Shaping an antibody Fv against aspartate 1-decarboxylase

The surface of aspartate 1-decarboxylase covered by this antibody Fv consists of strands and adjoining loops, where charged and polar side chains lie among exposed aliphatic ones. None of the binders was made or assayed, so all structures and binding effects are predictions.

Target: MRIMLKSKIHRATVTEANVNYIGSITVDKVLMEKADILPGEKVMVVDNTNGNRLETYVLEGEENSGVICMNGGSAHLVNSGDLITLLAFEVTDEIKEPKKIIVDENNKFLKYL

Starting Fv: VH: EVQLVESGGGLVQPGGSLRLSCAASGFEDKNAVLHWVRQAPGKGLEWVGLIRLYTGKVIYDPKFQDRATISADNSKNTAYLQMNSLRAEDTAVYYCARAEKLALAYWGQGTLVTVSS VL: DIQMTQSPSSLSASVGDRVTITCRASRDEEIWMNWYQQKPGKAPKVLIYYNDDLPEGVPSRFSGSGSGTDYTLTISSLQPEDFATYYCLQDYGNIYTFGQGTKVEIK

Predicted starting complex, target first:
Amino acid sequence: MRIMLKSKIHRATVTEANVNYIGSITVDKVLMEKADILPGEKVMVVDNTNGNRLETYVLEGEENSGVICMNGGSAHLVNSGDLITLLAFEVTDEIKEPKKIIVDENNKFLKYL
Amino acid sequence: EVQLVESGGGLVQPGGSLRLSCAASGFEDKNAVLHWVRQAPGKGLEWVGLIRLYTGKVIYDPKFQDRATISADNSKNTAYLQMNSLRAEDTAVYYCARAEKLALAYWGQGTLVTVSS
Amino acid sequence: DIQMTQSPSSLSASVGDRVTITCRASRDEEIWMNWYQQKPGKAPKVLIYYNDDLPEGVPSRFSGSGSGTDYTLTISSLQPEDFATYYCLQDYGNIYTFGQGTKVEIK
């Protein structure tokens, strides 16, 4: 069994960072659906702006809002306005294509990679 | 319609400074990303840096980072490029451009900066 | 060591010719490539979004292709209005890099 990339959201812009909330990342529901990410799923957040990395879980955000909100402790590592990549993994022996997406400047789905 | 107007070019002495403006209109200002690109006479395009207007986040090409400052005034929908310690090789047309769908989709007309004695 | 190699640096071609311009990234990472046309004395104009998408209003003789490190702009039948300088642009780690440019001259 191997840990394989399952999902990627590339170049998302953090819209809000709230240290006073329970630790998580809120993600626009449309992006979750496009990238095959479920509410509560574990993700790695890679901050392309500052190089920080963290693991957290996903909360569902409003459809088509473009929301990418760092909540709680994650907001100490990733700031509003930063460019991030979200990665989700699965434990599998199958070789299959991950669902990788890129978003535009407003966090709208642009294209599968 | 989207419009970008650069201003602030002109003749500058070596060792001097430039301060350029890019006034933007015709689009909503949410997560707008503006880029500064320059082109020396007869040469190729050279990326200077970008600013995200909503957050004020700035990224520079490393070769400009020690003497360039990009900033914005969101109440005026305007971005600025300040460069210090100018040299003859900084002579160029300076463009601002607005990103859309991750490309530089809208460009201003450019403003010429000439650095000479 | 982030480099963008654009080739050729210049070319001459006749009206009706097929023209191919190549950009190669120095690293084999996923690349978001855009193409621009610039005529003398004018600002650049976007021709191709993200590798192969042609904006409305750009003639269908222009096309983009490529993946990985190698990307190509093709003009299928060169027209008199196409002689200009062409640039590719990539994003790598939030640093944007233009290719060196390709000057296309009509023979």

Numbering is sequential along each chain. Binder residues carry the prefix VH or VL, and unprefixed residues belong to the target. Each variant is built on and compared with the reference, the best design so far.

The first variant combines VH L102G and VL N94F. The CDR-H3 leucine rests against R11, I102, D104, E105 and L110, and the CDR-L3 asparagine against L83. The pair is predicted to diminish binding greatly. No reliable pose emerges, plausibly because glycine removes a central anchor, although the phenylalanine may contribute.

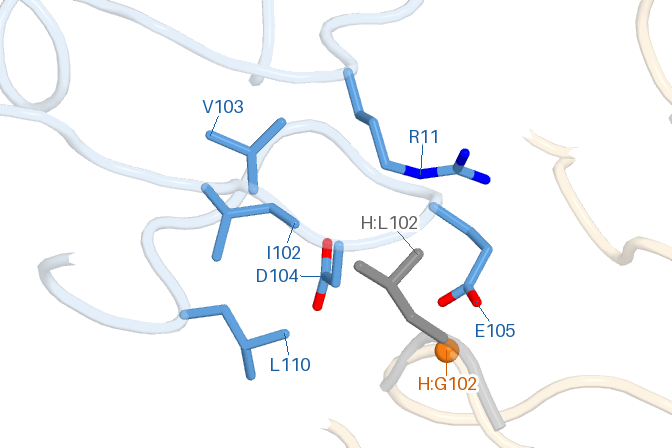
VH L102G is overlaid on the earlier pose near R11, E105 and L110, with the old residue gray, the new orange and the target blue. Only one of the repeated predictions is pictured each time, with dashes for its possible hydrogen bonds; a bond that most other predictions lack is treated as absent in the text.

VH V33Y/E100N with VL E30Q alters a valine touching E105, a glutamate grazing it and a glutamate paired with K8. Predicted binding diminishes. The K8 salt bridge disappears and the bulky tyrosine only brushes the target, either of which could be responsible.

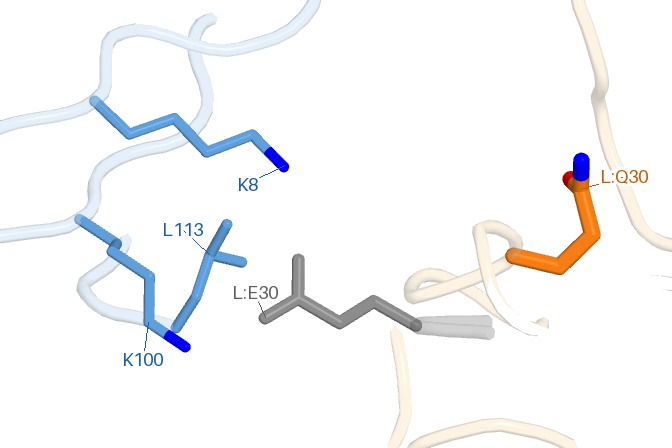
VL E30Q is shown with K8, K100 and L113.

VH N31Q/K57T replaces an asparagine lying against N106 and a lysine that touches G81 and pairs with D82. Binding is predicted to stay about level. Both new residues make only glancing contact, suggesting that the D82 salt bridge is dispensable.

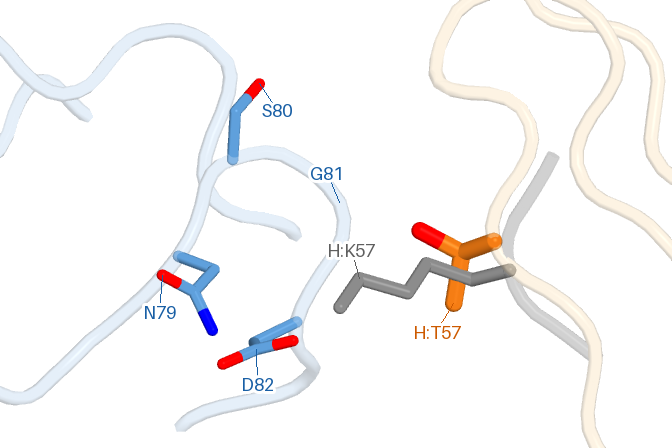
VH K57T is shown with S80, G81 and D82.

VH N31E with VL W32D changes the same asparagine and a CDR-L1 tryptophan covering I102 and L113. This is predicted to boost binding and becomes the reference. Neither acid makes firm contact, but the pose shifts: VH E100 and VL E30 gain backbone hydrogen bonds to E105 and H10 respectively, and VL I31 meets R11. Losing the large ring may let the loops settle differently.

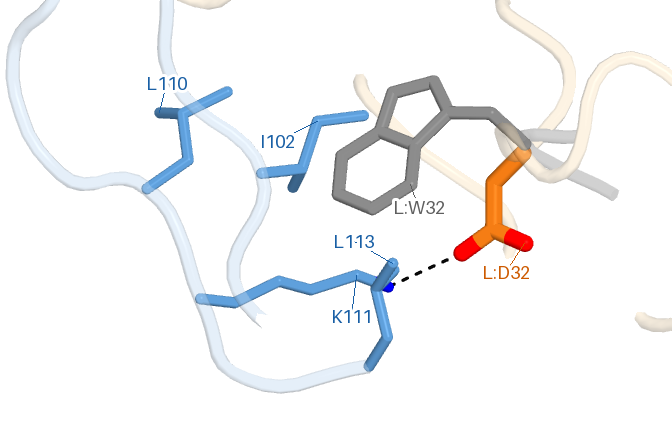
VL W32D is shown with I102, K111 and L113.

In VH T55I/A99E with VL Y92F, only the alanine has a steady partner beforehand, E105. The variant is predicted to boost binding greatly and is carried forward. In CDR-H2, VH I55 and VH Y54 now lie against T15, while VL D53 pairs with K111. Nonpolar packing around the threonine may outweigh placing VH E99 beside the like-charged E105, but no mutation is isolated.

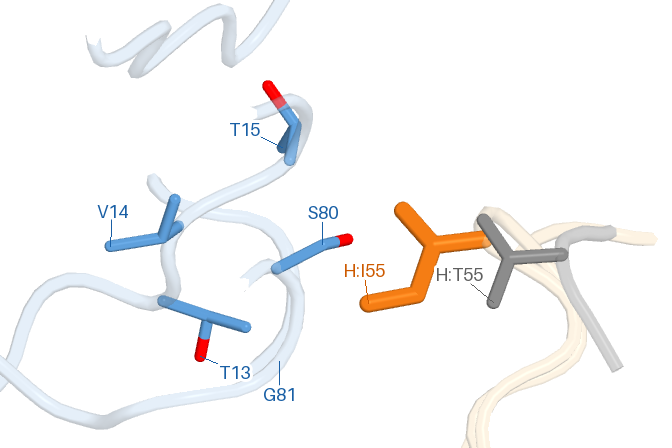
VH T55I is shown with T13, V14 and T15.

VL N94Y replaces an asparagine that now hydrogen-bonds to T49 and the G81 backbone while touching L83. The mutation is predicted to diminish binding. Tyrosine finds no lasting partner and the T15 packing is lost, so this site appears to suit a compact amide.

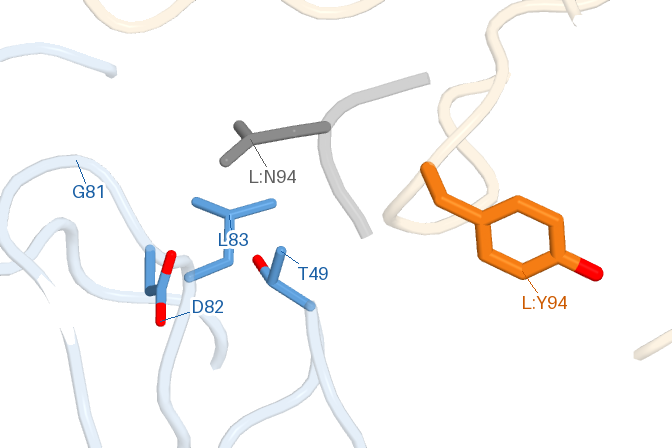
VL N94Y is shown with T49, G81 and L83.

VL N94Y/Y96F changes that asparagine together with a tyrosine lacking steady contact. Modelled binding again diminishes. VL Y94 merely grazes N48, and VL F96 offers nothing to replace the missing hydrogen bonds.

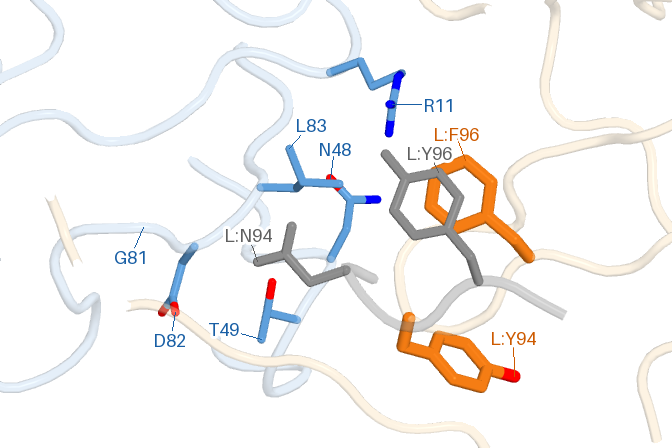
VL N94Y/Y96F is shown with N48, T49 and G81.

VL I31L/Y50K alters an isoleucine against R11 and a CDR-L2 tyrosine spanning I102 and L113. Together they are predicted to diminish binding. Leucine loses R11 and lysine retains only I102, pointing to reduced packing as the cause.

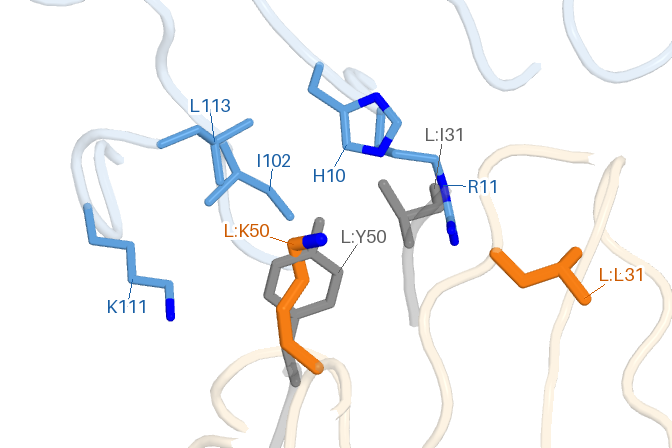
VL I31L/Y50K is shown with R11, I102 and L113.

VH K101Y with VL G93D replaces a lysine that lies on L110 and bonds through its backbone to E105, and a glycine whose backbone bonds to T49. Predicted binding diminishes sharply. Tyrosine preserves the lysine's contacts, whereas aspartate pairs with R11 and both CDR-L3 bonds to T49 vanish. The glycine substitution is thus the likelier cause.

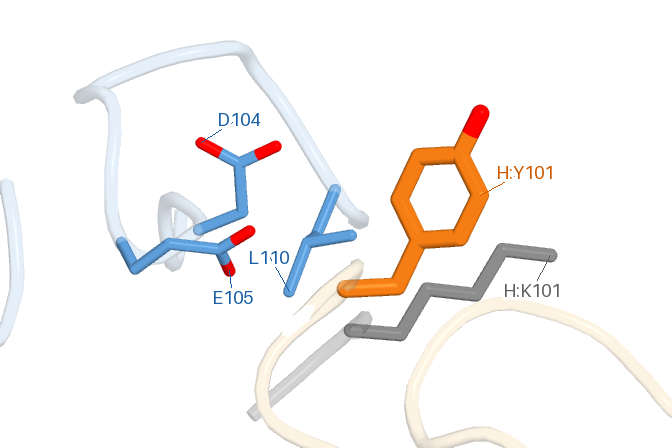
VH K101Y is shown with D104, E105 and L110.

VH I55R with VL N51F/N94A changes the isoleucine on T15, an unengaged asparagine and the asparagine bridging T49 and G81. The set is predicted to diminish binding greatly. Arginine still reaches T15 and phenylalanine grazes K111, but alanine keeps only L83. Its inability to form side-chain hydrogen bonds probably contributes.

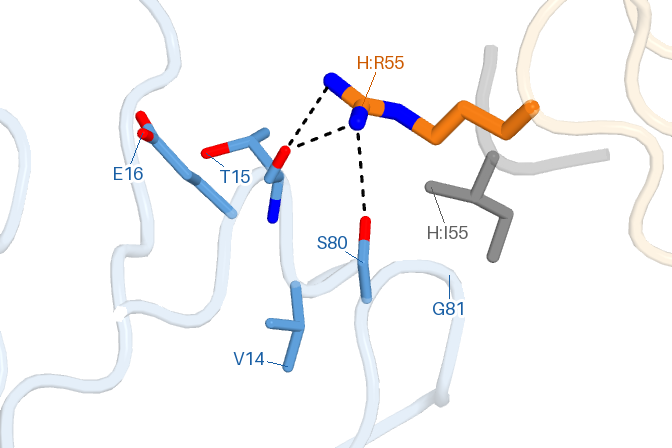
VH I55R is shown with T15 and E16, the old binder overlaid on the new pose.

VL D91N neutralizes a CDR-L3 aspartate that forms a salt bridge with R11. It is predicted to boost binding and joins the reference. The asparagine makes a backbone hydrogen bond to R11, VL E29 gains one to H10, and VL E30 settles against H10, although VL I31 loosens from R11. Closer engagement of this strand seems to repay the lost charge pair.

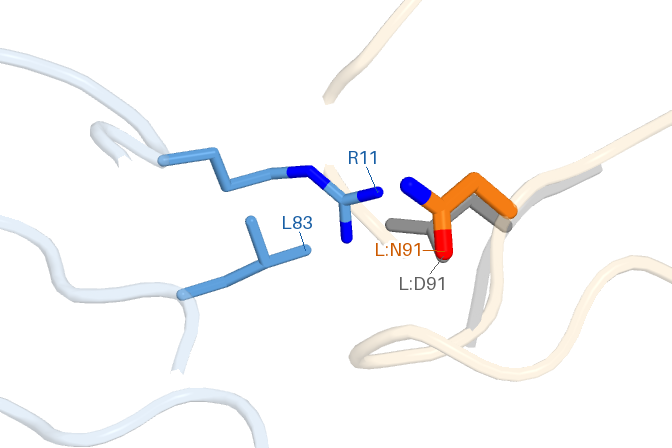
VL D91N is shown with R11 and L83.

VL I31L/D52Q changes an isoleucine now skimming H10, R11 and I102, and an aspartate skimming K111. Computed binding diminishes. Neither replacement holds a contact. VL D32 picks up R11, but VL E29 loses it and both CDR-L1 backbone bonds to H10 disappear. The β-branched isoleucine may help shape this loop.

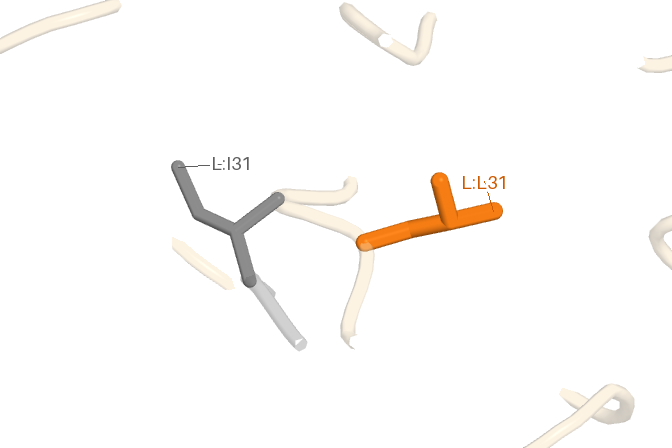
VL I31L is shown with the old binder overlaid on the new pose and no target residue near enough to draw.

VH K101A with VL P55T/N94Y replaces the lysine on L110, a proline without steady contact and the bridging asparagine. The combination is predicted to diminish binding greatly. Alanine keeps the E105 backbone bond but loses L110, while tyrosine leans on N48 and T49 without hydrogen bonding. Two separate parts of the interface appear to suffer.

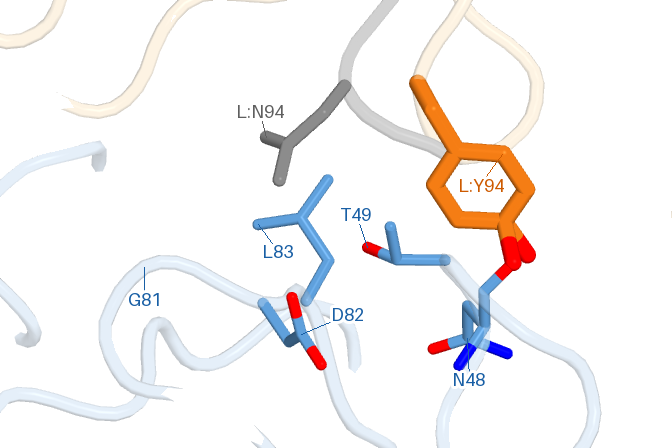
VL N94Y is shown with N48, T49 and L83.

VH K101A with VL N94Y changes the same partners of L110 and T49 but retains the proline. Predicted binding again diminishes sharply, so the proline mutation is not needed for the loss. Tyrosine touches only N48. Since VL N94Y alone costs less, albeit on an earlier reference, the lysine's packing on L110 probably matters.

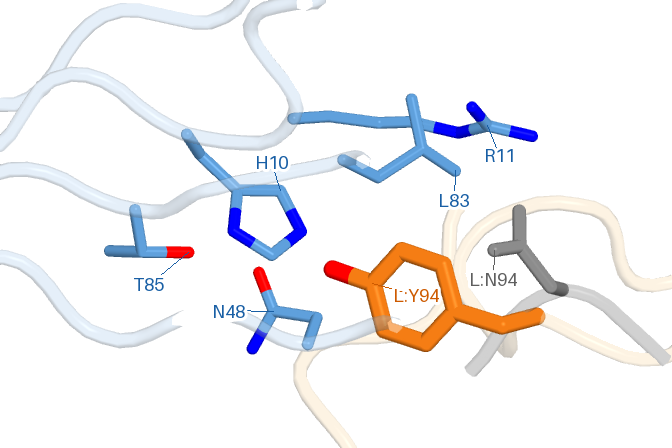
VL N94Y is shown with R11, N48 and L83, the old binder overlaid on the new pose.

VH K57V shortens a lysine now resting on S80 and G81. Predicted binding is essentially unchanged. Valine still touches G81, and, as with threonine earlier, the positive charge seems unnecessary.

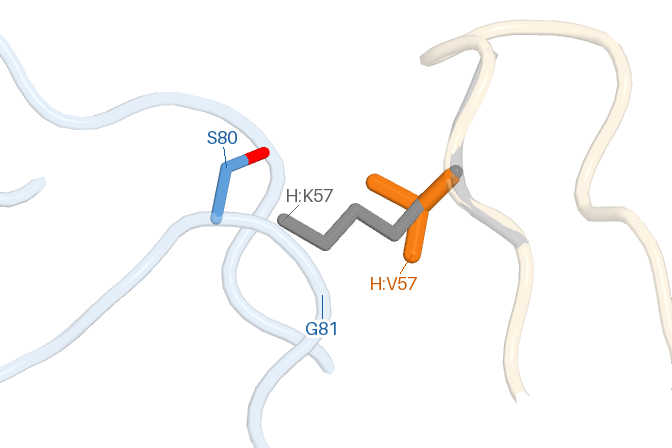
VH K57V is shown with S80 and G81.

VL D32K/G93L replaces an aspartate now paired with K111 and the glycine bonded to T49. This is predicted to diminish binding greatly. Lysine touches I102 but approaches the positive R11, and leucine trades the T49 bond for contact with N48. Repulsion and added bulk are both plausible causes.

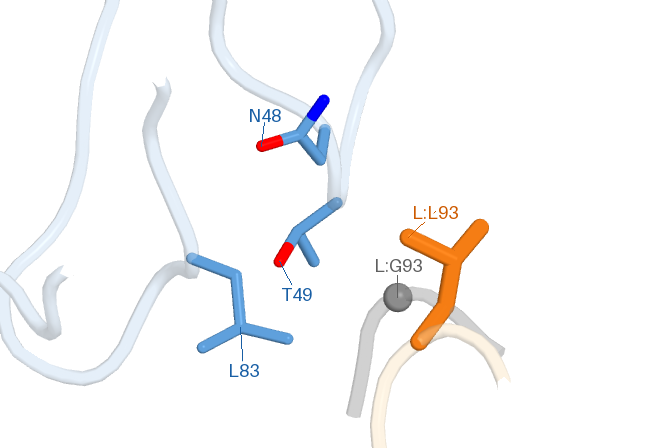
VL G93L is shown with N48, T49 and L83.

VH Y54K/K101A with VL N94Y alters the tyrosine on T15, the lysine on L110 and the bridging asparagine. Modelled binding diminishes steeply. VH K54 bonds to the S65 backbone and VL Y94 touches T49, apparently too little to offset contacts lost at T15, L110, G81 and H10.

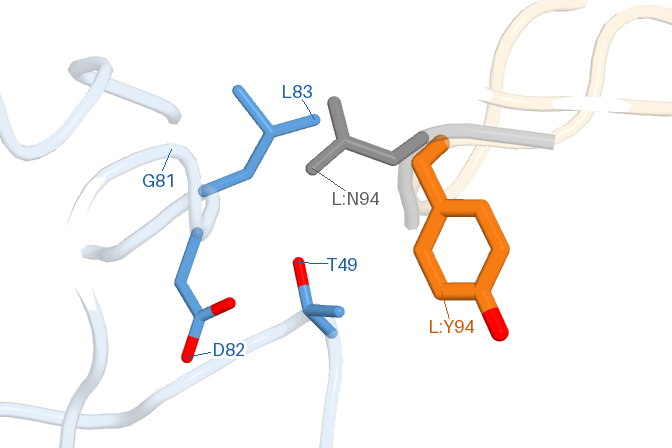
VL N94Y is shown with T49, G81 and D82.

VH E99D/K101R with VL I31F changes the glutamate beside E105, the lysine on L110 and the isoleucine near H10 and R11. The variant is predicted to diminish binding. Both VH replacements keep their contacts and phenylalanine reaches L113, but VH L102 loses its backbone bond to E105, perhaps through a small displacement of CDR-H3.

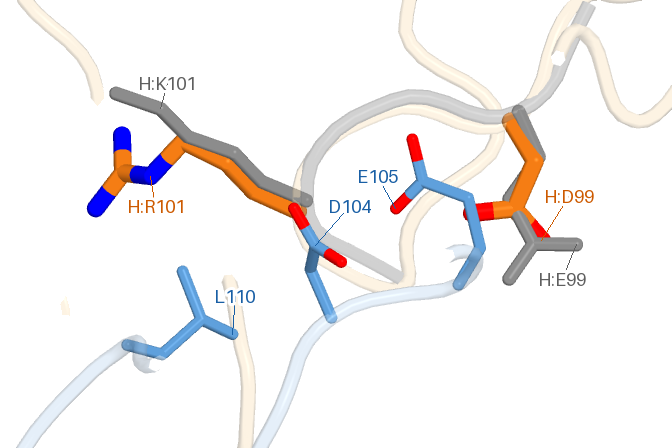
VH E99D/K101R is shown with D104, E105 and L110.

The best design overall carries VH N31E/T55I/A99E and VL W32D/D91N/Y92F. Its interface is modelled with confidence, and its mutations together are predicted to boost binding greatly over the start.

Final Fv: VH: EVQLVESGGGLVQPGGSLRLSCAASGFEDKEAVLHWVRQAPGKGLEWVGLIRLYIGKVIYDPKFQDRATISADNSKNTAYLQMNSLRAEDTAVYYCAREEKLALAYWGQGTLVTVSS VL: DIQMTQSPSSLSASVGDRVTITCRASRDEEIDMNWYQQKPGKAPKVLIYYNDDLPEGVPSRFSGSGSGTDYTLTISSLQPEDFATYYCLQNFGNIYTFGQGTKVEIK

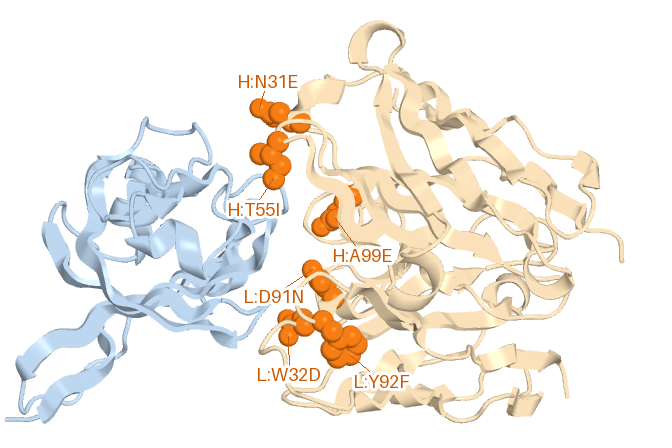
The final complex shows the target in pale blue, the binder in pale orange and the mutated side chains as orange spheres.

The predictions favor a binder that holds E105 through the CDR-H3 backbone and covers L110 with VH L102 and the long side chain of VH K101. In CDR-L3 they favor glycine at VL 93 and asparagine at VL 94 for hydrogen bonds around T49 and G81, plus a neutral amide at VL 91. The acidic VL E29, VL E30 and VL D32 complement R11, K8 and K111, with the loop's backbone engaging H10. Aromatic or aliphatic side chains suit VH 54 and VH 55 over T15, as tyrosine does VL 50, while VH 57 tolerates smaller residues.

The changes to avoid, mostly inferred from combined mutations, are bulk at VL 93 or VL 94, truncation of VH 101, VH 102 or VL 94, positive charge at VL 32 and replacement of VL I31.